Biochemist: Which surface does this nanobody cover on its target, a bacterial glutaredoxin domain-containing protein?

Target: MTQPKQYIIYSTPTCGYCRLLKDWLTEQGVAFENVDVAMDPKRGQEMIQKTGQMGVPVSLITLADNREEIILGFDQRRIAALLGLPR

Starting nanobody: QVQLQESGGGLVQAGGSLRLSCAVSGSPVSSYVNDWYRQAPGKQRELVASLFRDGNTAYADSVKGRFTITRDNAKNTVYLQMNSLKPEDTAVYYCHANESGGGFILLGSYYWGQGTQVTVSS

Predicted structure:
């Protein structure tokens, strides 16, 4: 497993996929910062500008080599591949 | 417009069963992540169960093995089957829906029911 330099999750408290993602990352020992876009409209607009869409969760990942990756949804296979986690 | 209406609550003795219904109007229930929440007096609202578009489910630890969330697309209704009820299950139960895509829900497209009371006597 490769820890990212930063992992930001844009989410809302009542988002089921957001809960699944956070539970899975916690189980895998991956640290992340949660951004509640229902309570922070500016961070919600930031997400929409970065992704061109209004869905959550959104993962903004800065990898150890400083590459930034943006992933829409609980895309477990893709996130696991980026971080070297079990599939 | 989308509306959620709960029914099926009531008074039941410990060890008994109830089935809650959440009728969805104005949109296909299959377009949503469907949840049940509950709120006991003096406590914060807590997630009880979720049913995802792919049929996957998630449950709070306190209800695993006793409660089952299901969906009937033909009746456009979400159910919560509650077995082996305990006094600690006493709460107002709310259904909740988020419109969803593949692995995500859409911001601003969520709905709450008004709640149904479940009271479990010892």
């Amino acid at each position: 497993m490769t820890q990212p330099k930063q992992y930001i999750i844009y989410s809302t408290p009542t988002c089921g996929y957001c809960r699944l993602l956070k539970d899975w990352l916690t189980e895998q020992g991956v640290a992340f910062e949660n951004v509640d876009v229902a309570m922070d409209p500016k961070r919600g607009q930031e997400m929409i500008q970065k992704t061109g869409q209004m869905g959550v969760p959104v993962s903004l990942i800065t990898l150890a080599d400083n590459r930034e990756e943006i992933i829409l949804g609980f895309d477990q296979r893709r996130i696991a591949a980026l971080l070297g986690l079990p599939r | 417009q989308v509306q959620l209406q709960e029914s099926g609550g009531g008074l039941v003795q410990a060890g008994g069963s109830l089935r809650l219904s959440c009728a969805v109007s104005g949109s296909p229930v299959s377009s949503y992540v469907n949840d049940w929440y509950r709120q006991a007096p003096g406590k914060q609202r807590e997630l009880v169960a979720s049913l995802f578009r792919d049929g996957n489910t998630a449950y709070a630890d306190s209800v695993k093995g006793r409660f089952t969330i299901t969906r009937d697309n033909a009746k456009n209704t979400v159910y919560l089957q509650m077995n082996s009820l305990k006094p600690e299950d006493t709460a107002v139960y709310y259904c909740h829906a988020n419109e969803s895509g593949g692995g995500f829900i859409l911001l601003g497209s969520y709905y709450w029911g008004q709640g149904t009371q479940v009271t479990v006597s010892s």

Structural biologist: It covers a helix bearing target Y17, R19 and L20, plus neighbouring loops. Binder F52 rests on the helix, while D35, Y37, L47 and S50 surround target R19. In CDR3, G103, I105 and L107 form backbone hydrogen bonds with target F74, V56 and M54, respectively. Numbering is sequential along each chain. All structures and binding effects here are computed, not measured.

Biochemist: Each trial modifies the current lead, initially this nanobody. True or false: F52→Y, N56→Y and L106→P would boost affinity.

Structural biologist: False; predicted affinity falls sharply. Binder F52 lies against target G16, Y17 and L20, whereas N56 and L106 only graze the target. The variant has no reliable pose. A buried hydroxyl or a proline distorting CDR3 could be responsible.

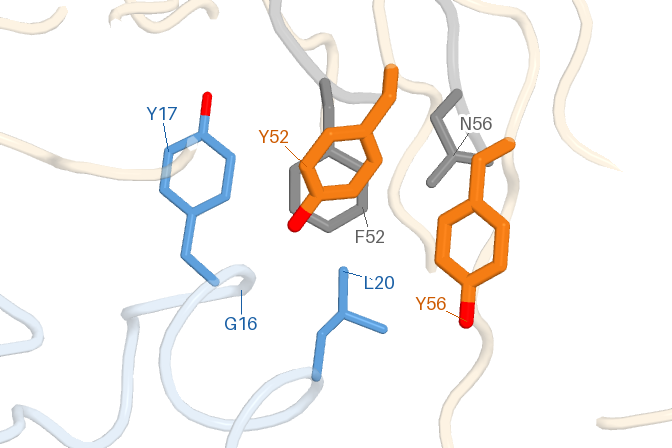
F52→Y and N56→Y near target G16, Y17 and L20, with old side chains gray, new ones orange and target residues blue. Only one of the repeated predictions is pictured each time, with dashes for its possible hydrogen bonds; the discussion ignores those that don't recur across predictions.

Biochemist: With F104→M, does the binder become less sticky?

Structural biologist: Yes, much less sticky in the prediction. The binder's F104 ring sits on target G55 and L72, and with methionine no convincing complex emerges. A flexible chain may support this loop less well than a rigid ring.

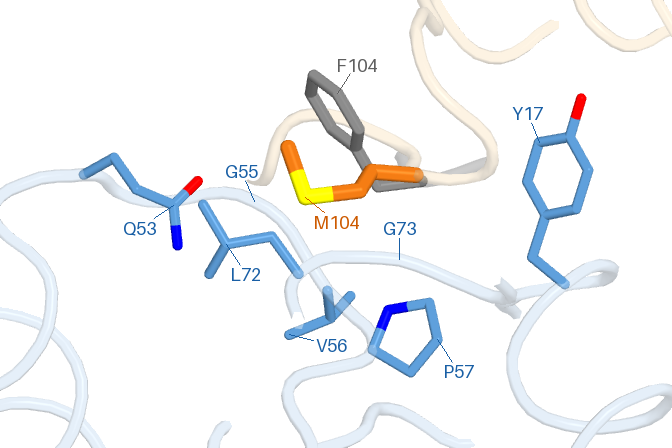
F104→M beside target G55, V56, L72 and G73.

Biochemist: Do S50→R, I105→M and L106→I damage the interface?

Structural biologist: Yes, predicted binding suffers badly. Binder S50 hydrogen-bonds to target R19, and I105 nestles against target C15 and V56. The new contacts are uncertain, but an arginine beside target R19 plausibly brings crowding and charge repulsion. The CDR3 replacements may also contribute.

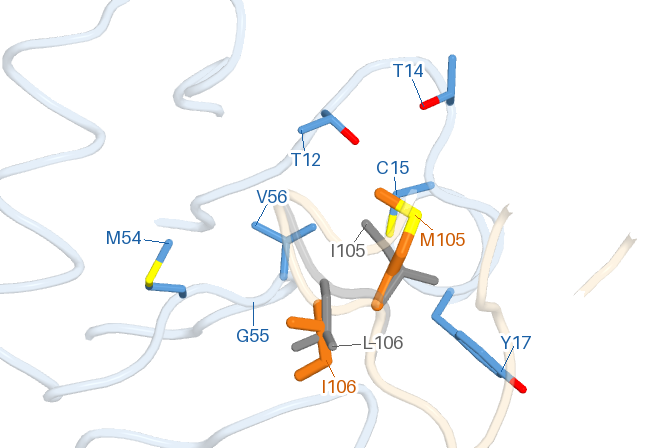
I105→M and L106→I near target C15, M54, G55 and V56.

Biochemist: True or false: I105→Y alone would raise affinity.

Structural biologist: False; computed affinity drops steeply. Isoleucine fits against target C15 and V56 while its backbone pairs with the latter. The tyrosine variant cannot be placed reliably, which suggests that its large ring does not fit there.

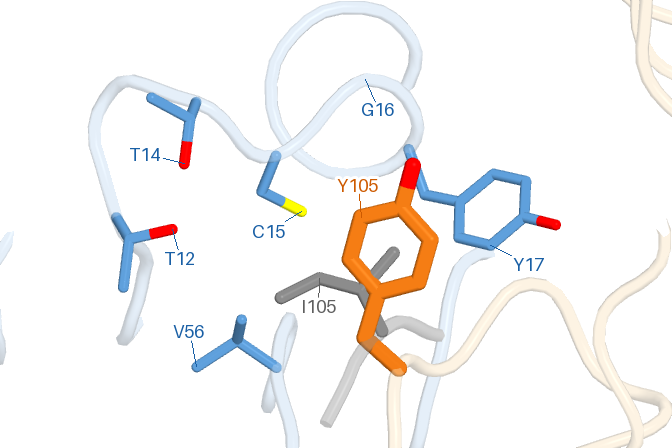
I105→Y near target T12, C15, Y17 and V56.

Biochemist: Is the binder less sticky with D35→V, F52→Y and G103→A?

Structural biologist: Yes, it is predicted to be far less sticky, with no dependable pose. Valine cannot keep binder D35's salt bridge to target R19. That is a plausible cost, although this trial also alters the ring on the helix and the glycine bonded to target F74.

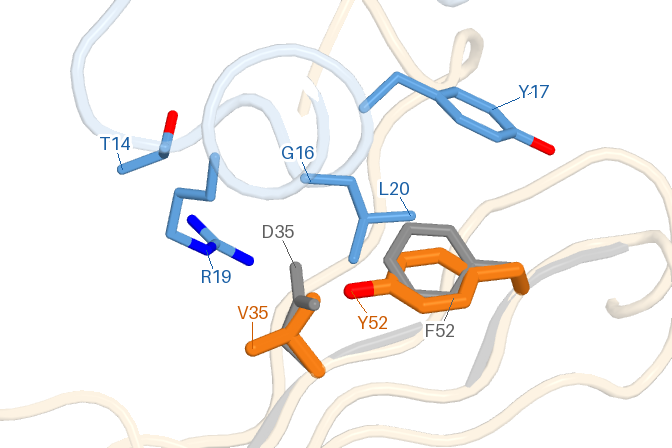
F52→Y and D35→V laid onto the earlier design's pose, near target Y17, R19 and L20.

Biochemist: Would F52→Y, I105→V and L107→F harm the interface?

Structural biologist: Yes, binding is expected to suffer greatly. Binder L107 occupies a hydrophobic patch of target V37, M54 and V56, where phenylalanine may be too bulky. With three replacements and no trustworthy new structure, the cause stays open.

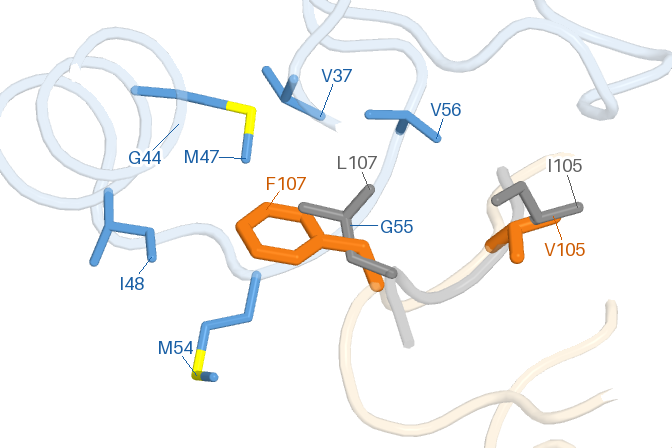
L107→F and I105→V, with target V37, M47, M54 and V56.

Biochemist: True or false: N56→R, N98→L and G103→N would strengthen binding.

Structural biologist: False; modelled binding is much weaker. Binder N56 brushes target L20, N98 brushes target T14 and C15, and G103 bonds to target F74. The variant finds no clear placement, so the contacts cannot say which replacement matters.

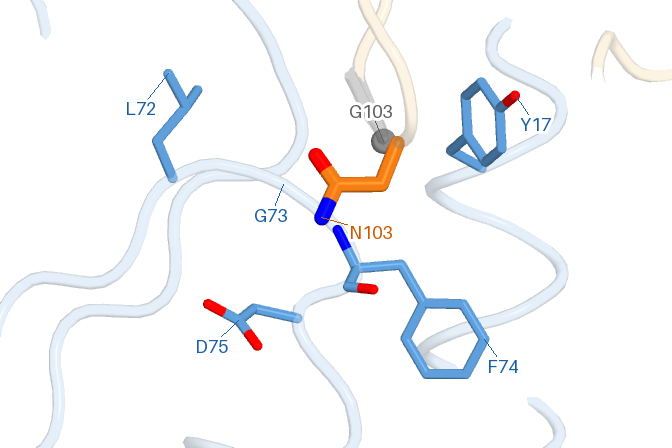
G103→N near target Y17, G73 and F74.

Biochemist: Do F52→L, G103→N and L107→I make it less sticky?

Structural biologist: Yes, less sticky by the prediction. Binder L52 keeps the helix contacts, and I107 adds target T12. N103 retains its backbone bond to target F74, adds another hydrogen bond there and lies against target Y17 and G73. Binder R53 and G102 also gain hydrogen bonds to target Y17. These gains do not explain the decline: more contacts need not mean a better fit.

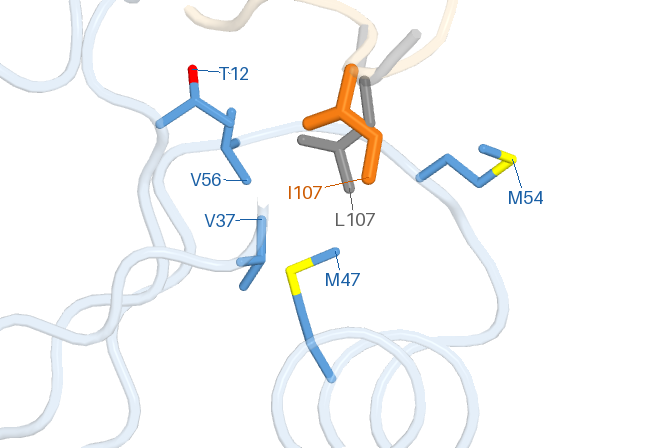
L107→I among target T12, V37, M54 and V56.

Biochemist: Can you tell me whether F104→Y, L106→S and L107→A damage the interface?

Structural biologist: They do; predicted binding suffers severely, and no pose is convincing. Alanine removes most of the side chain that covers target V37, M54 and V56, while the other replacements make CDR3 more polar. Lost hydrophobic burial is a reasonable guess.

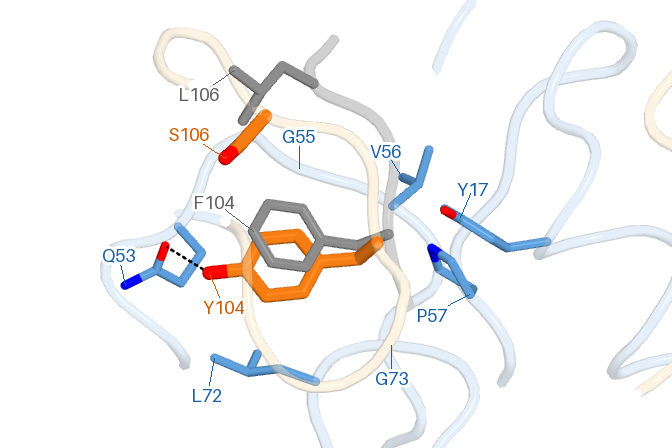
F104→Y and L106→S near target Q53, G55 and L72.

Biochemist: True or false: A58→R would boost affinity.

Structural biologist: True, predicted affinity rises greatly. Binder A58, in CDR2, makes no lasting contact. Arginine reaches across target L20 and forms a salt bridge with target D23. Its long hydrocarbon stem and charged tip appear to suit a hydrophobic spot beside an acid. This variant becomes the current lead.

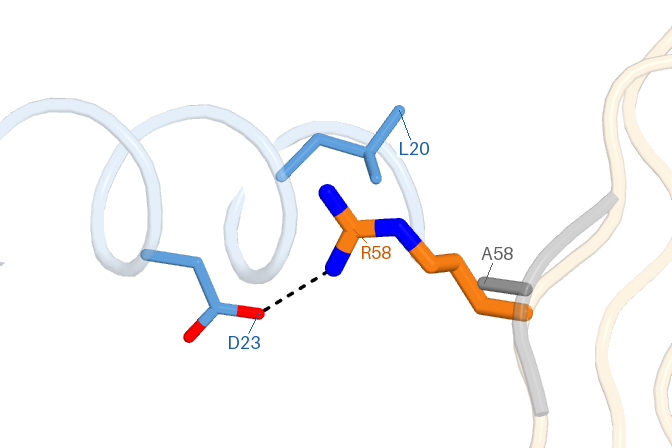
A58→R beside target L20 and D23.

Biochemist: With R58 carried forward, do N56→G, G101→R and I105→V make the binder less sticky?

Structural biologist: No, it is predicted to be about equally sticky. Binder position 56 has no steady contact either way, and 101 still just skims target Y17. V105 keeps target C15 and the backbone bond to target V56, trading side-chain contact with the latter for target Y17. Valine seems tolerated, but the current lead stays.

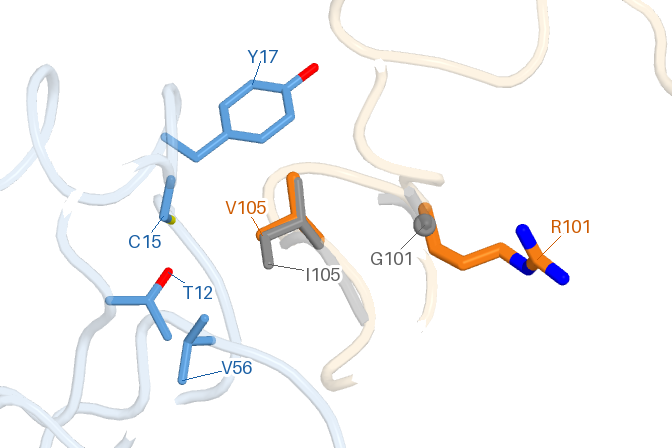
I105→V and G101→R near target C15, Y17 and V56.

Biochemist: Would R58→S, N98→D and I105→L hurt the interface?

Structural biologist: Yes, computed binding suffers heavily, leaving no reliable pose. Serine lacks the reach and charge that binder R58 brings to target L20 and D23. An acid near target T14 and C15, or different branching at binder 105, could add to the cost.

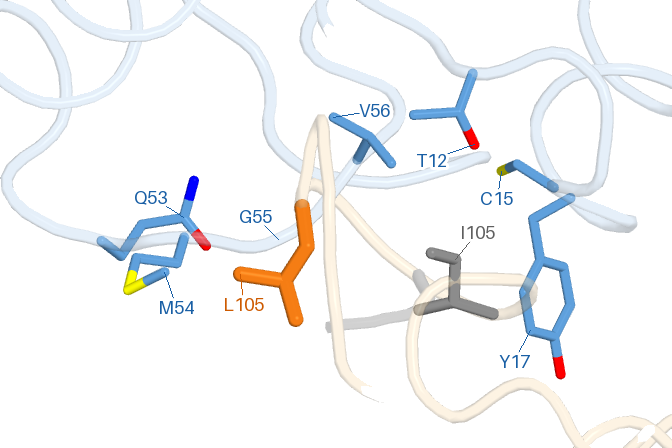
I105→L laid onto the earlier design's pose, near target C15, Y17 and V56.

Biochemist: True or false: F104→M would raise affinity now that R58 is present.

Structural biologist: False; modelled affinity goes down. Methionine keeps the ring's contacts with target G55 and L72 and adds target V56 and G73, so lost contacts are not the explanation. The complex does take a definite shape this time, perhaps because R58 supports it.

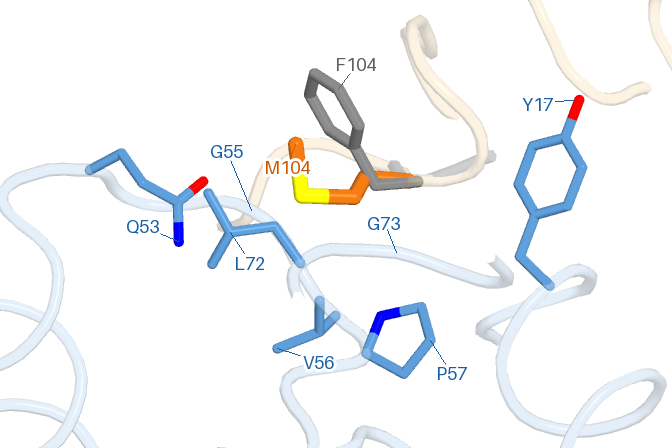
F104→M among target G55, V56, L72 and G73.

Biochemist: With G101→R, L106→F and L107→F, is the binder less sticky?

Structural biologist: Yes, far less, as modelled. Binder R101 loses the faint contact with target Y17, F106 stays peripheral, and F107 reaches target M47 and G55 as well as leucine's partners. Binder S100 and F104 gain contacts, but I105 loses its packing on target V56, and Y37 its packing on target T14. The added bulk may unseat these residues.

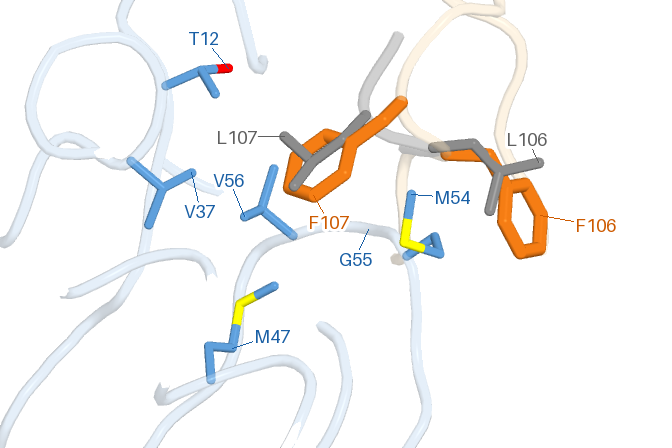
L107→F and L106→F near target V37, M47, M54 and V56.

Biochemist: Do F104→M, I105→V and Y110→E damage the interface?

Structural biologist: No, predicted binding benefits, and this becomes the current lead. Binder Y110 has no stable contact, whereas E110 hydrogen-bonds to target T14, against which binder W112 now packs in place of Y37. M104 again adds target V56 and G73. V105 keeps target C15 and its backbone bond, but no longer packs on target V56.

Since F104→M alone is unfavourable and I105→V appears in a neutral trial, glutamate accepting a hydrogen bond is a tempting explanation. No variant isolates it, though.

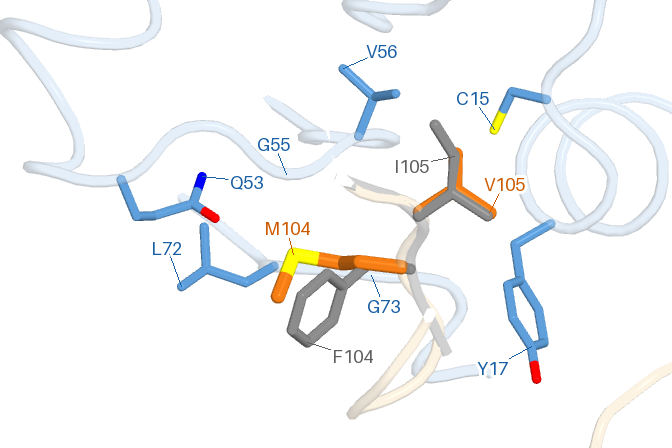
F104→M and I105→V near target C15, V56, L72 and G73.

Biochemist: True or false: adding S50→G, V105→R and L107→V to that design would boost affinity.

Structural biologist: False; expected affinity falls sharply, and the binder sits differently. G50 loses the hydrogen bond to target R19. R105 leaves target C15 and only grazes target M54 and G55, while V107 shifts to target Q53. The backbone bonds to target V56 and M54 disappear, possibly because a long, charged side chain cannot take valine's place.

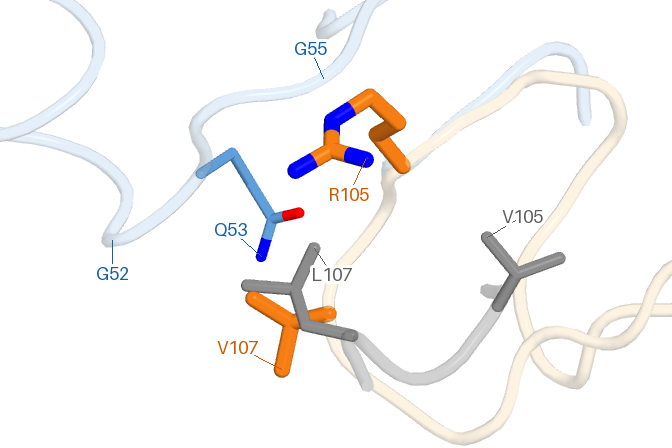
L107→V and V105→R near target G52, Q53 and G55, with the old binder laid onto the new pose.

Biochemist: Does it become less sticky with V33→A, F52→I and S100→N?

Structural biologist: Yes, it is predicted to be much less sticky. Binder V33 and F52 both press on target Y17, which S100 touches lightly. The new arrangement is uncertain, but shrinking both hydrophobic side chains may leave that tyrosine poorly covered.

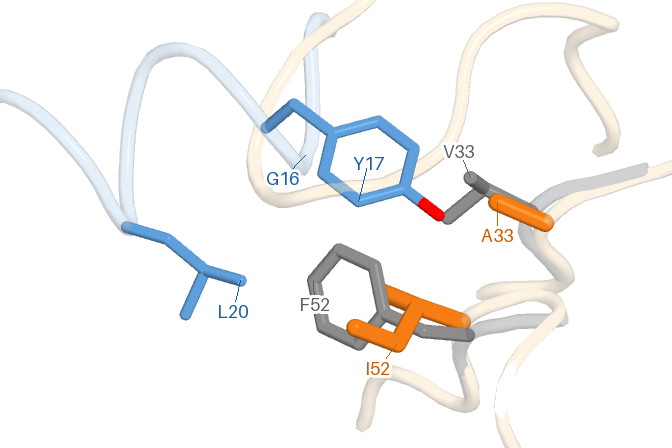
F52→I and V33→A laid onto the earlier design's pose, near target G16, Y17 and L20.

Biochemist: Would M104→G damage the interface?

Structural biologist: Yes, computed binding suffers greatly. Methionine spreads over target G55, V56, L72 and G73, whereas glycine makes only glancing contact with target Y17, V56, P57 and G73. Removing the side chain probably uncovers this patch and loosens CDR3.

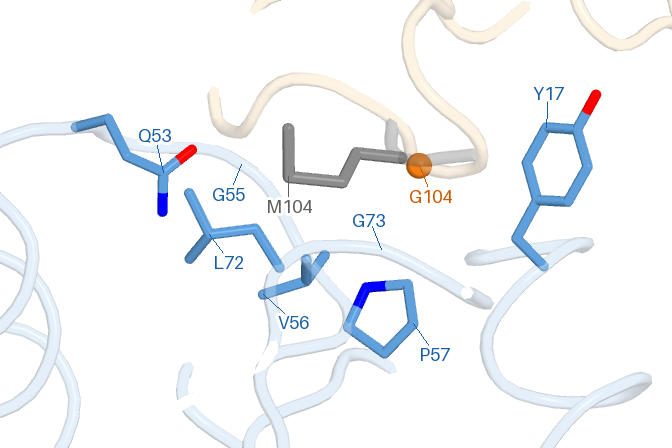
M104→G near target G55, V56, P57, L72 and G73.

Biochemist: Which design comes out best overall?

Structural biologist: The one carrying A58→R, F104→M, I105→V and Y110→E, which is predicted to bind far better than the starting nanobody.

Its sequence: QVQLQESGGGLVQAGGSLRLSCAVSGSPVSSYVNDWYRQAPGKQRELVASLFRDGNTRYADSVKGRFTITRDNAKNTVYLQMNSLKPEDTAVYYCHANESGGGMVLLGSEYWGQGTQVTVSS

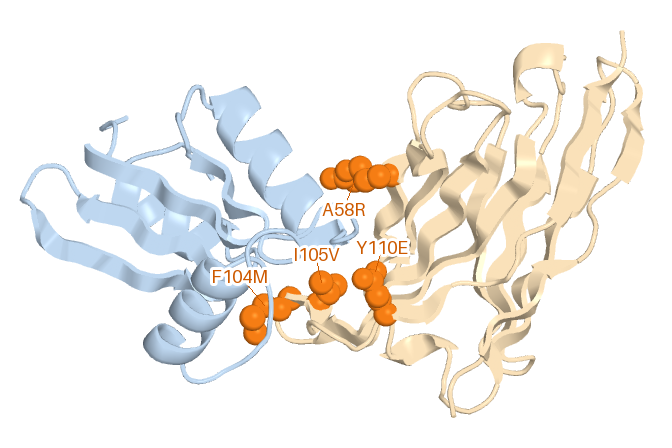
The whole final complex, with the target pale blue, the binder pale orange and side chains that differ from the start as orange spheres.

Biochemist: So what does this target want from a binder?

Structural biologist: The predictions favor a CDR3 whose backbone at 103, 105 and 107 pairs with target F74, V56 and M54. The best designs keep glycine at 103, compact isoleucine or valine at 105, and leucine at 107. Position 104 needs a sizeable hydrophobic side chain, with phenylalanine ahead of methionine when compared alone.

On the helix, they favor hydrophobic V33 and F52 against target Y17, and acidic D35 with the hydroxyl-bearing Y37 and S50 around target R19, although none of these is tested singly. The clearest gain is arginine at binder 58. Its contact with target L20 persists in the final complex, while its salt bridge to target D23 is not evident there. Glutamate at binder 110 may help by engaging target T14.

The predictions argue against tyrosine at binder 105 and glycine at 104. Less certainly, because they occur only alongside other replacements, they disfavor arginine at 50 or 105, replacing F52, and enlarging or shrinking L107.